# Side-chain swaps in an antibody Fv against a DUF6455 protein

The target was a DUF6455 domain-containing protein from *Yoonia sediminilitoris*, possibly a single domain of it. The site was mostly helical, mixing hydrophobic and acidic side chains with neighbouring loop residues.

Target sequence: MKPMGEPRKHYWQVLKMANATGTPLQAAFEDGDLGSADFADLITKCQRCPQPEKCSVILDRVRKLPDTPDFCPNRETYARLRRQA

Starting Fv: VH: DVQLQESGPSLVKPSQTLSLTCSVTGDSISSKHWSWIRKFPGNRLEYMGYVSYSGDAYYNPSLKSRISITRDTSKNQYYLDLNSVTTEDTATYYCANNAFFYWGQGTLVTVSA VL: DIVLTQSPATLSVTPGNSVSLSCRASQSVFFFFHWYQQKSHESPRLLIKAGTKLFSGIPSRFSGSGSGTDFTLSINSVETEDFGMYFCQQLIMPPTTFGGGTKLEIK

Co-folded model of the target and the binder:
Amino acid sequence: MKPMGEPRKHYWQVLKMANATGTPLQAAFEDGDLGSADFADLITKCQRCPQPEKCSVILDRVRKLPDTPDFCPNRETYARLRRQA
Amino acid sequence: DVQLQESGPSLVKPSQTLSLTCSVTGDSISSKHWSWIRKFPGNRLEYMGYVSYSGDAYYNPSLKSRISITRDTSKNQYYLDLNSVTTEDTATYYCANNAFFYWGQGTLVTVSA
Amino acid sequence: DIVLTQSPATLSVTPGNSVSLSCRASQSVFFFFHWYQQKSHESPRLLIKAGTKLFSGIPSRFSGSGSGTDFTLSINSVETEDFGMYFCQQLIMPPTTFGGGTKLEIK
């Protein structure tokens, strides 16, 4: 049985998208607003992304986005964390 | 201030179910995730799982067929059930909040015939 | 699972001296990392959150450095109440895991 894909692929995607959209993951983690369960949920949703190849192309080409792409399953979570910051 | 307190039996016989309660004060459990952790003799810490704000649970794969974590928001309590225990389940059990900023005092559970 | 390797296993120190404790992760955990102290018969006490940030109420003689895979907890001028166990934790990948601990004891 092939094991699931490398877990670090998806957490890299989450971290890259958060950075590109100005989502303050580190500050949220430091403040207790983002726990291990919350980060695991971001990864799980990213694994179910409908357009993972489009996401990778975008994140490889740009360092900043004006907002999270509409296809991203974590869009609402990133927006919430930015509002809380 | 958030405070967590474990309660339950200190002695459980092999093959029985270990059942513990975590009582939370200073915060509502209905809006956050809440965890169980245990420490074995010899100082090894093991994360057991959490119950989410929605009542769903995550379980460490090492325990998933034996463990249940549930909650009662009206009592502001959440619970650990560990089935089919053996002497290897002897440990100090802790509850903790989502951020792991606050831990309970811990309760030692001994599994012995 | 992500493995955290703490070293040394035991560290003997005379009060007043400074020490550093090491924790190395089997893969990058970025800033999803905590340090704890645990004294006999007590619960874990969070010292350093996110690898480098002092938790509320913790004396400033404690500090954390590093990121990614290599983390250090430093105690400047160790006091007698500092003896006990120290654990590291990664929080990037479920299940969250802990290091095996470093025992800080009087020399």

Binder residues are marked HC (heavy chain) or LC (light chain), and numbering runs sequentially along each chain. All structures and binding outcomes here came from computation rather than measurement. Each mutant was built on the running best and compared with it.

## LC threonine in place of Phe33

The predicted effect was neutral, and the starting design remained the running best. Both side chains at this CDR-L1 position only grazed target Phe29, suggesting that the ring contributed little directly. Nearby, LC Phe31 lost some packing while LC Ile92 gained contact with target Leu15.

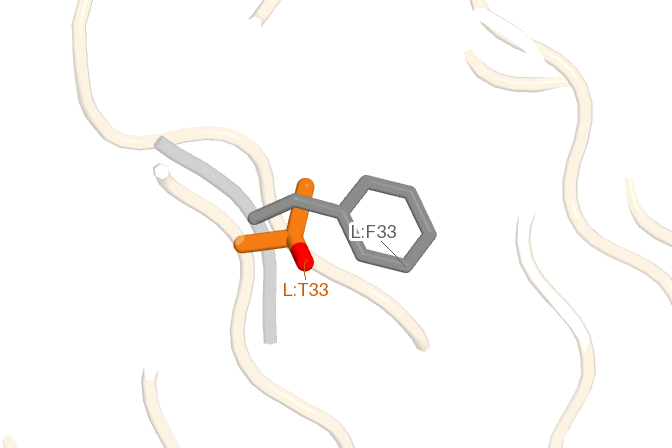
LC threonine in place of Phe33, with the old side chain gray and the new one orange; target residues, blue in close-ups, are too distant to appear. Each close-up shows one of several predicted models, with close polar atoms joined by dashes; only those that persist from model to model count as bonds in the text.

## HC tyrosine in place of His33 and Phe101; LC alanine in place of Phe30

This mutant ranked far lower and was discarded. In CDR-H1, HC Tyr33 lost the histidine's hydrogen bond to target Asp38. In CDR-L1, LC Ala30 gave up packing against target Tyr11, Trp12 and Leu15. These losses may have outweighed new hydrogen bonds from HC Tyr101, in CDR-H3, to the backbone of target Glu30 and Gly32.

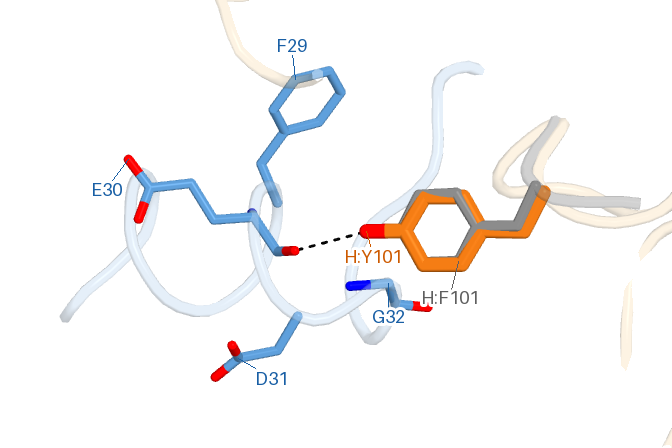
HC tyrosine in place of Phe101, beside target Phe29, Glu30, Asp31 and Gly32.

## HC leucine in place of Phe100 and Phe101; LC threonine in place of Phe31

These swaps were predicted to diminish binding sharply and were dropped. HC Phe100 had only brushed target Ser36, whereas HC Phe101 had rested on target Asp31 and Gly32, and LC Phe31 on target Leu25, Gln26 and Phe29. Losing those broad aromatic surfaces may have mattered, but the mutant could not be placed reliably on the target.

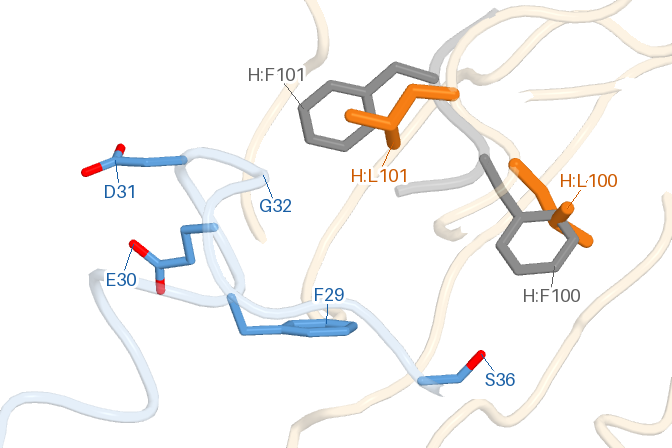
HC leucine in place of Phe100 and Phe101, overlaid on the earlier pose near target Phe29 to Gly32 and Ser36.

## LC serine in place of Ala50

The predicted effect was negative, so alanine stayed. This CDR-L2 position still packed against target Phe29 and Glu30, and serine added a hydrogen bond to Glu30. That bond perhaps failed to repay the cost of stripping water from a hydroxyl beside an aromatic ring. HC His33 also lost its packing on target Ala37.

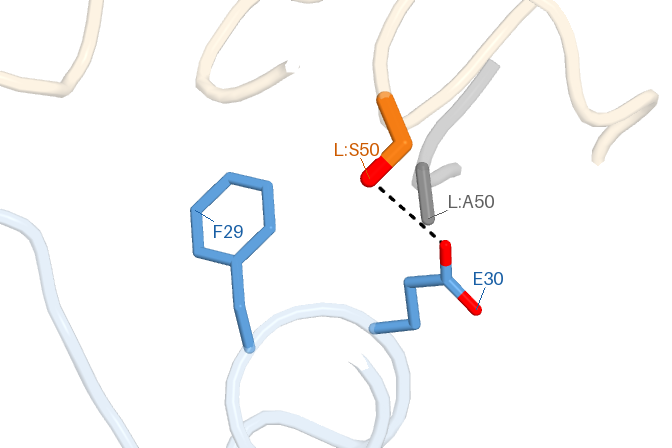
LC serine in place of Ala50, beside target Phe29 and Glu30.

## LC isoleucine in place of Pro94

The mutant ranked higher and became the running best. Proline at this CDR-L3 position had contacted target Ala40, and isoleucine reached Ser36 as well. Small residues leave room on a helix face, which the branched hydrophobic side chain probably filled more completely.

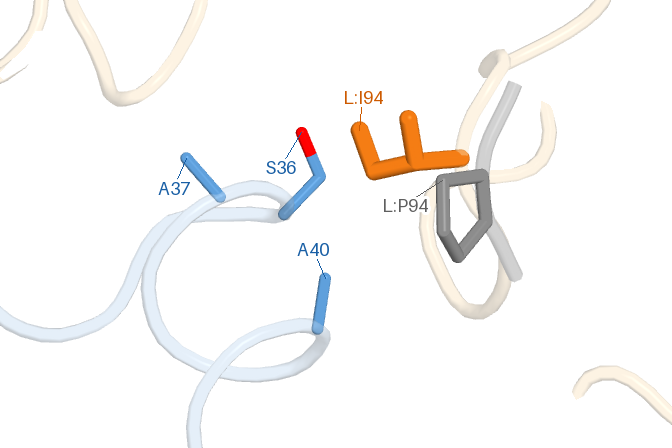
LC isoleucine in place of Pro94, beside target Ser36, Ala37 and Ala40.

## HC arginine in place of Ala99; LC valine in place of Ser28 and phenylalanine in place of Lys53

A strongly negative effect was predicted, and no swap was kept. Previously, HC Ala99 had packed on target Gly32, the LC Ser28 backbone had hydrogen-bonded to target Tyr11, and LC Lys53 had lain against target Glu30. Arginine may have crowded the target loop, and phenylalanine removed a positive charge beside an acid. With no dependable pose, the cause remained uncertain.

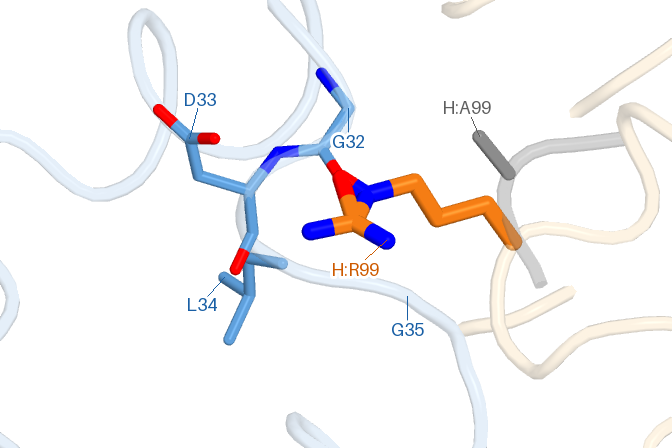
HC arginine in place of Ala99, near target Gly32, Asp33, Leu34 and Gly35.

## LC leucine in place of Phe30, tyrosine in place of Phe31 and methionine in place of Ile92

The ranking hardly moved, leaving the running best unchanged. LC Leu30 retained only target Leu15, and LC Met92, in CDR-L3, exchanged target Tyr11 and Phe39 for Met4. LC Tyr31 lost target Leu25 but kept Gln26 and Phe29, adding a hydrogen bond to the Gln26 backbone. Gains and losses may have cancelled.

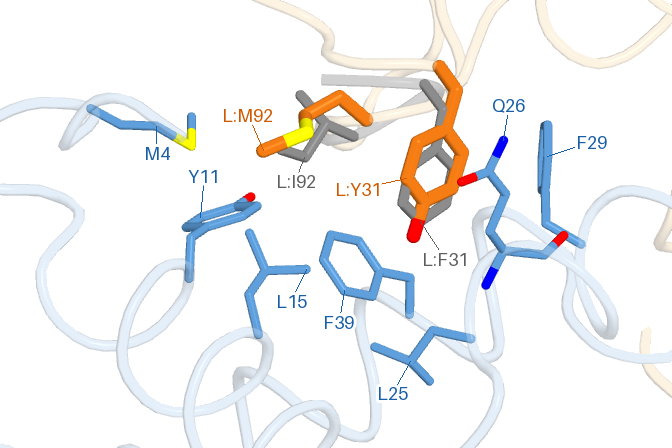
LC tyrosine in place of Phe31 and methionine in place of Ile92, with target Met4, Tyr11, Leu25, Gln26, Phe29 and Phe39.

## HC valine in place of Ile29 and aspartate in place of Asn98; LC leucine in place of Phe30

Together these swaps were predicted to boost binding, and all were carried forward. HC position 29 made no lasting target contact before or after, and LC Leu30 kept only target Tyr11.

In CDR-H3, HC Asn98 had hydrogen-bonded to target Asp38. Aspartate instead bonded to the backbone of target Ser36, Ala37 and Asp38 and to the Ser36 side chain. A carboxylate suits the exposed amide groups at the start of a helix, which may have offset the like charge of Asp38. This mutant did not isolate its contribution, however.

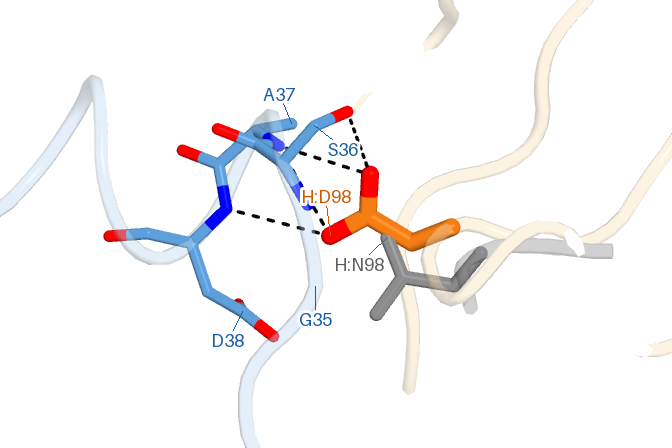
HC aspartate in place of Asn98, beside target Gly35, Ser36, Ala37 and Asp38.

## HC tryptophan in place of Phe100; LC tyrosine in place of Lys49 and phenylalanine in place of Ile92

No appreciable effect was predicted, and the running best stood. HC Trp100 gained a hydrogen bond to target Ser36, while LC Phe92 added target Leu15 to Tyr11 and Phe39. Possibly offsetting these gains, LC Tyr49 in the framework lost the lysine's hydrogen bond to the target Glu30 backbone.

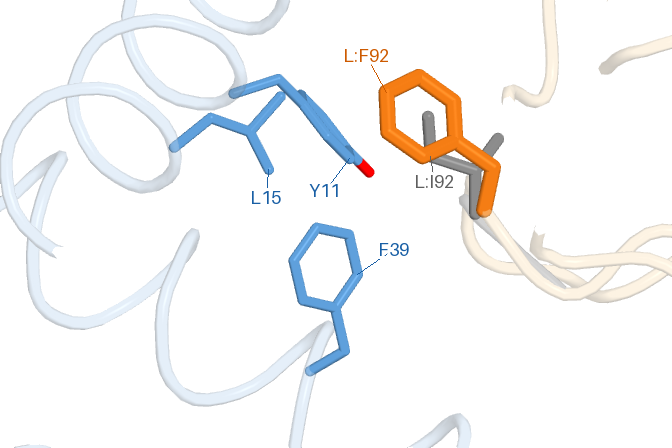
LC phenylalanine in place of Ile92, beside target Tyr11, Leu15 and Phe39.

## HC glutamate in place of Phe101; LC aspartate in place of Ser28 and tyrosine in place of Phe31

The combination ranked lower and was set aside. LC position 28 stayed marginal to target Tyr11, and LC Tyr31 made the same contacts as in the earlier neutral mutant. HC Glu101 was the likelier liability, since it gave up packing on target Asp31 and Gly32 and brought negative charge toward an acidic patch. HC Asp98 also lost its bond to the target Ser36 side chain.

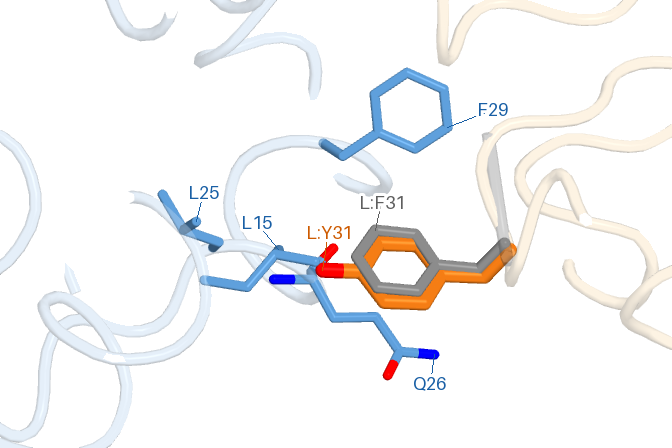
LC tyrosine in place of Phe31, beside target Leu15, Leu25, Gln26 and Phe29.

## HC arginine in place of His33 and threonine in place of Asp98; LC leucine in place of Phe31

Predicted binding fell steeply, and the mutant was dropped. HC Arg33 formed salt bridges with target Asp38 and Asp41, but HC Thr98 lost the aspartate's hydrogen bonds, and LC Leu31 only skimmed target Gln26 and Phe29. Charge pairing apparently could not replace those close fits.

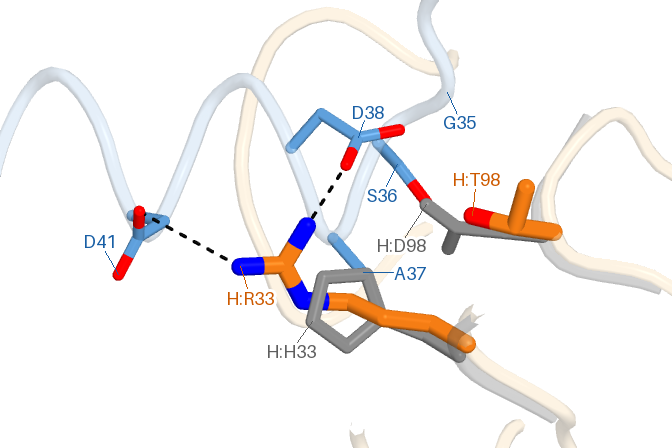
HC arginine in place of His33 and threonine in place of Asp98, near target Gly35 to Asp38 and Asp41.

## HC glycine in place of Phe100; LC valine in place of Phe32 and leucine in place of Ala50

This mutant ranked far below the running best and was not kept. HC Phe100 had been peripheral, but LC Phe32 had packed against target Phe29 and Phe39, and LC Ala50 against target Phe29 and Glu30. Valine may have left a gap and leucine may have crowded the surface, although no trustworthy pose was available to check either idea.

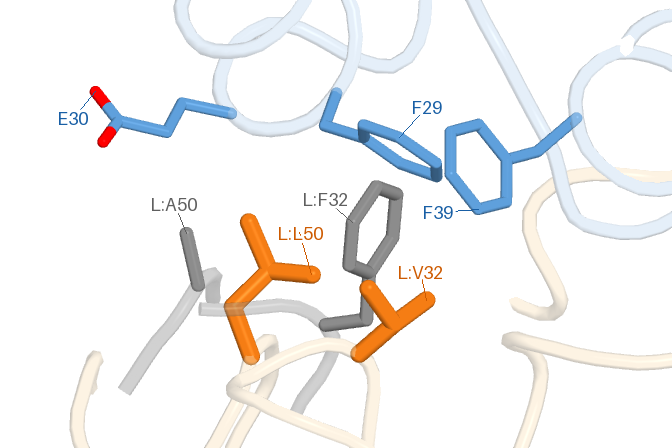
LC valine in place of Phe32 and leucine in place of Ala50, near target Phe29, Glu30 and Phe39.

## HC serine in place of Phe101; LC methionine in place of Phe32 and leucine in place of Ile92

The predicted effect was strongly negative, so the running best held. LC Met32 and LC Leu92 kept their predecessors' aromatic partners on the target. HC Ser101, however, lost target Asp31 and Gly32, while HC Asp98 lost hydrogen bonds to target Ser36. Removing the HC ring may have loosened CDR-H3, though a poorer methionine fit could not be excluded.

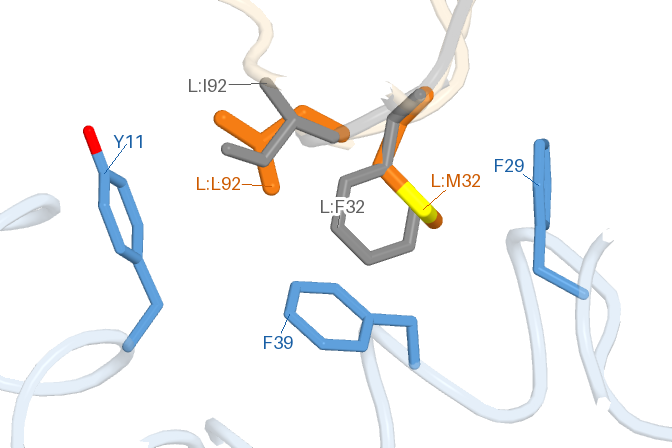
LC methionine in place of Phe32 and leucine in place of Ile92, beside target Tyr11, Phe29 and Phe39.

## HC serine in place of Ala99 and glycine in place of Phe100; LC valine in place of Ile92

These swaps ranked higher and gave a new running best. HC Ser99 only grazed target Gly32 and Gly35, HC Gly100 made no persistent contact, and LC Val92 kept target Phe39 but lost Tyr11. These sparser contacts did not explain the gain. Glycine might have let CDR-H3 settle more comfortably, but no swap was tested alone.

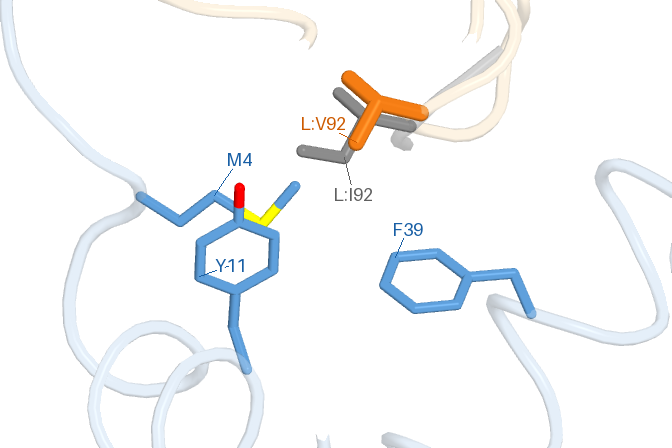
LC valine in place of Ile92, near target Met4, Tyr11 and Phe39.

## HC glycine in place of Asp98

This single swap was predicted to diminish binding greatly, and aspartate was retained. Glycine lost the hydrogen bonds to target Ser36, Ala37 and Asp38, and LC Ile94 lost its packing on target Ser36 and Ala37. The result supported HC Asp98 as an anchor, although added loop flexibility may also have contributed.

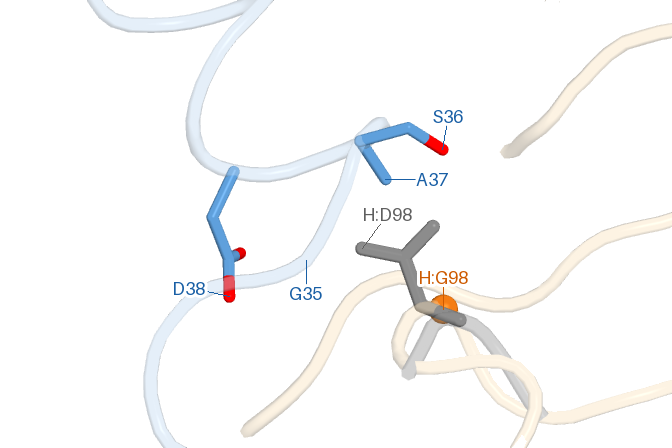
HC glycine in place of Asp98, near target Gly35, Ser36, Ala37 and Asp38.

## The resulting design

The overall best carried HC Val29, Asp98, Ser99 and Gly100 with LC Leu30, Val92 and Ile94. It ranked far higher than the starting design, and its interface was predicted with confidence.

Final Fv: VH: DVQLQESGPSLVKPSQTLSLTCSVTGDSVSSKHWSWIRKFPGNRLEYMGYVSYSGDAYYNPSLKSRISITRDTSKNQYYLDLNSVTTEDTATYYCANDSGFYWGQGTLVTVSA VL: DIVLTQSPATLSVTPGNSVSLSCRASQSVLFFFHWYQQKSHESPRLLIKAGTKLFSGIPSRFSGSGSGTDFTLSINSVETEDFGMYFCQQLVMIPTTFGGGTKLEIK

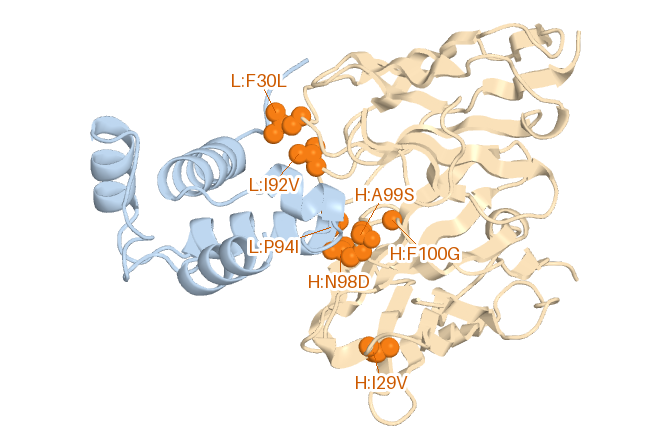
The final complex, with the target pale blue, the binder pale orange and side chains that differ from the start as orange spheres.

## What the predictions favored

Around target Ser36 to Ala40, the predictions favored aspartate at HC 98 for backbone hydrogen bonds and isoleucine at LC 94 for packing. Single swaps supported both choices. HC His33 supplied a further hydrogen bond to target Asp38.

Around target Phe29 and Phe39, they favored aromatic rings at LC 31 and 32 and a small nonpolar residue at LC 50. Phenylalanine at HC 101 covered target Asp31 and Gly32, and lysines at LC 49 and 53 lay against target Glu30. Apart from LC 50, this evidence came from combined swaps and was less certain. LC 30, LC 92 and HC 100 tolerated smaller side chains.

The predictions argued against removing the HC 98 carboxylate or adding a hydroxyl at LC 50 and, more tentatively, against replacing HC Phe101 or shrinking the rings at LC 31 and 32. Extra hydrogen bonds or salt bridges did not by themselves ensure better predicted binding.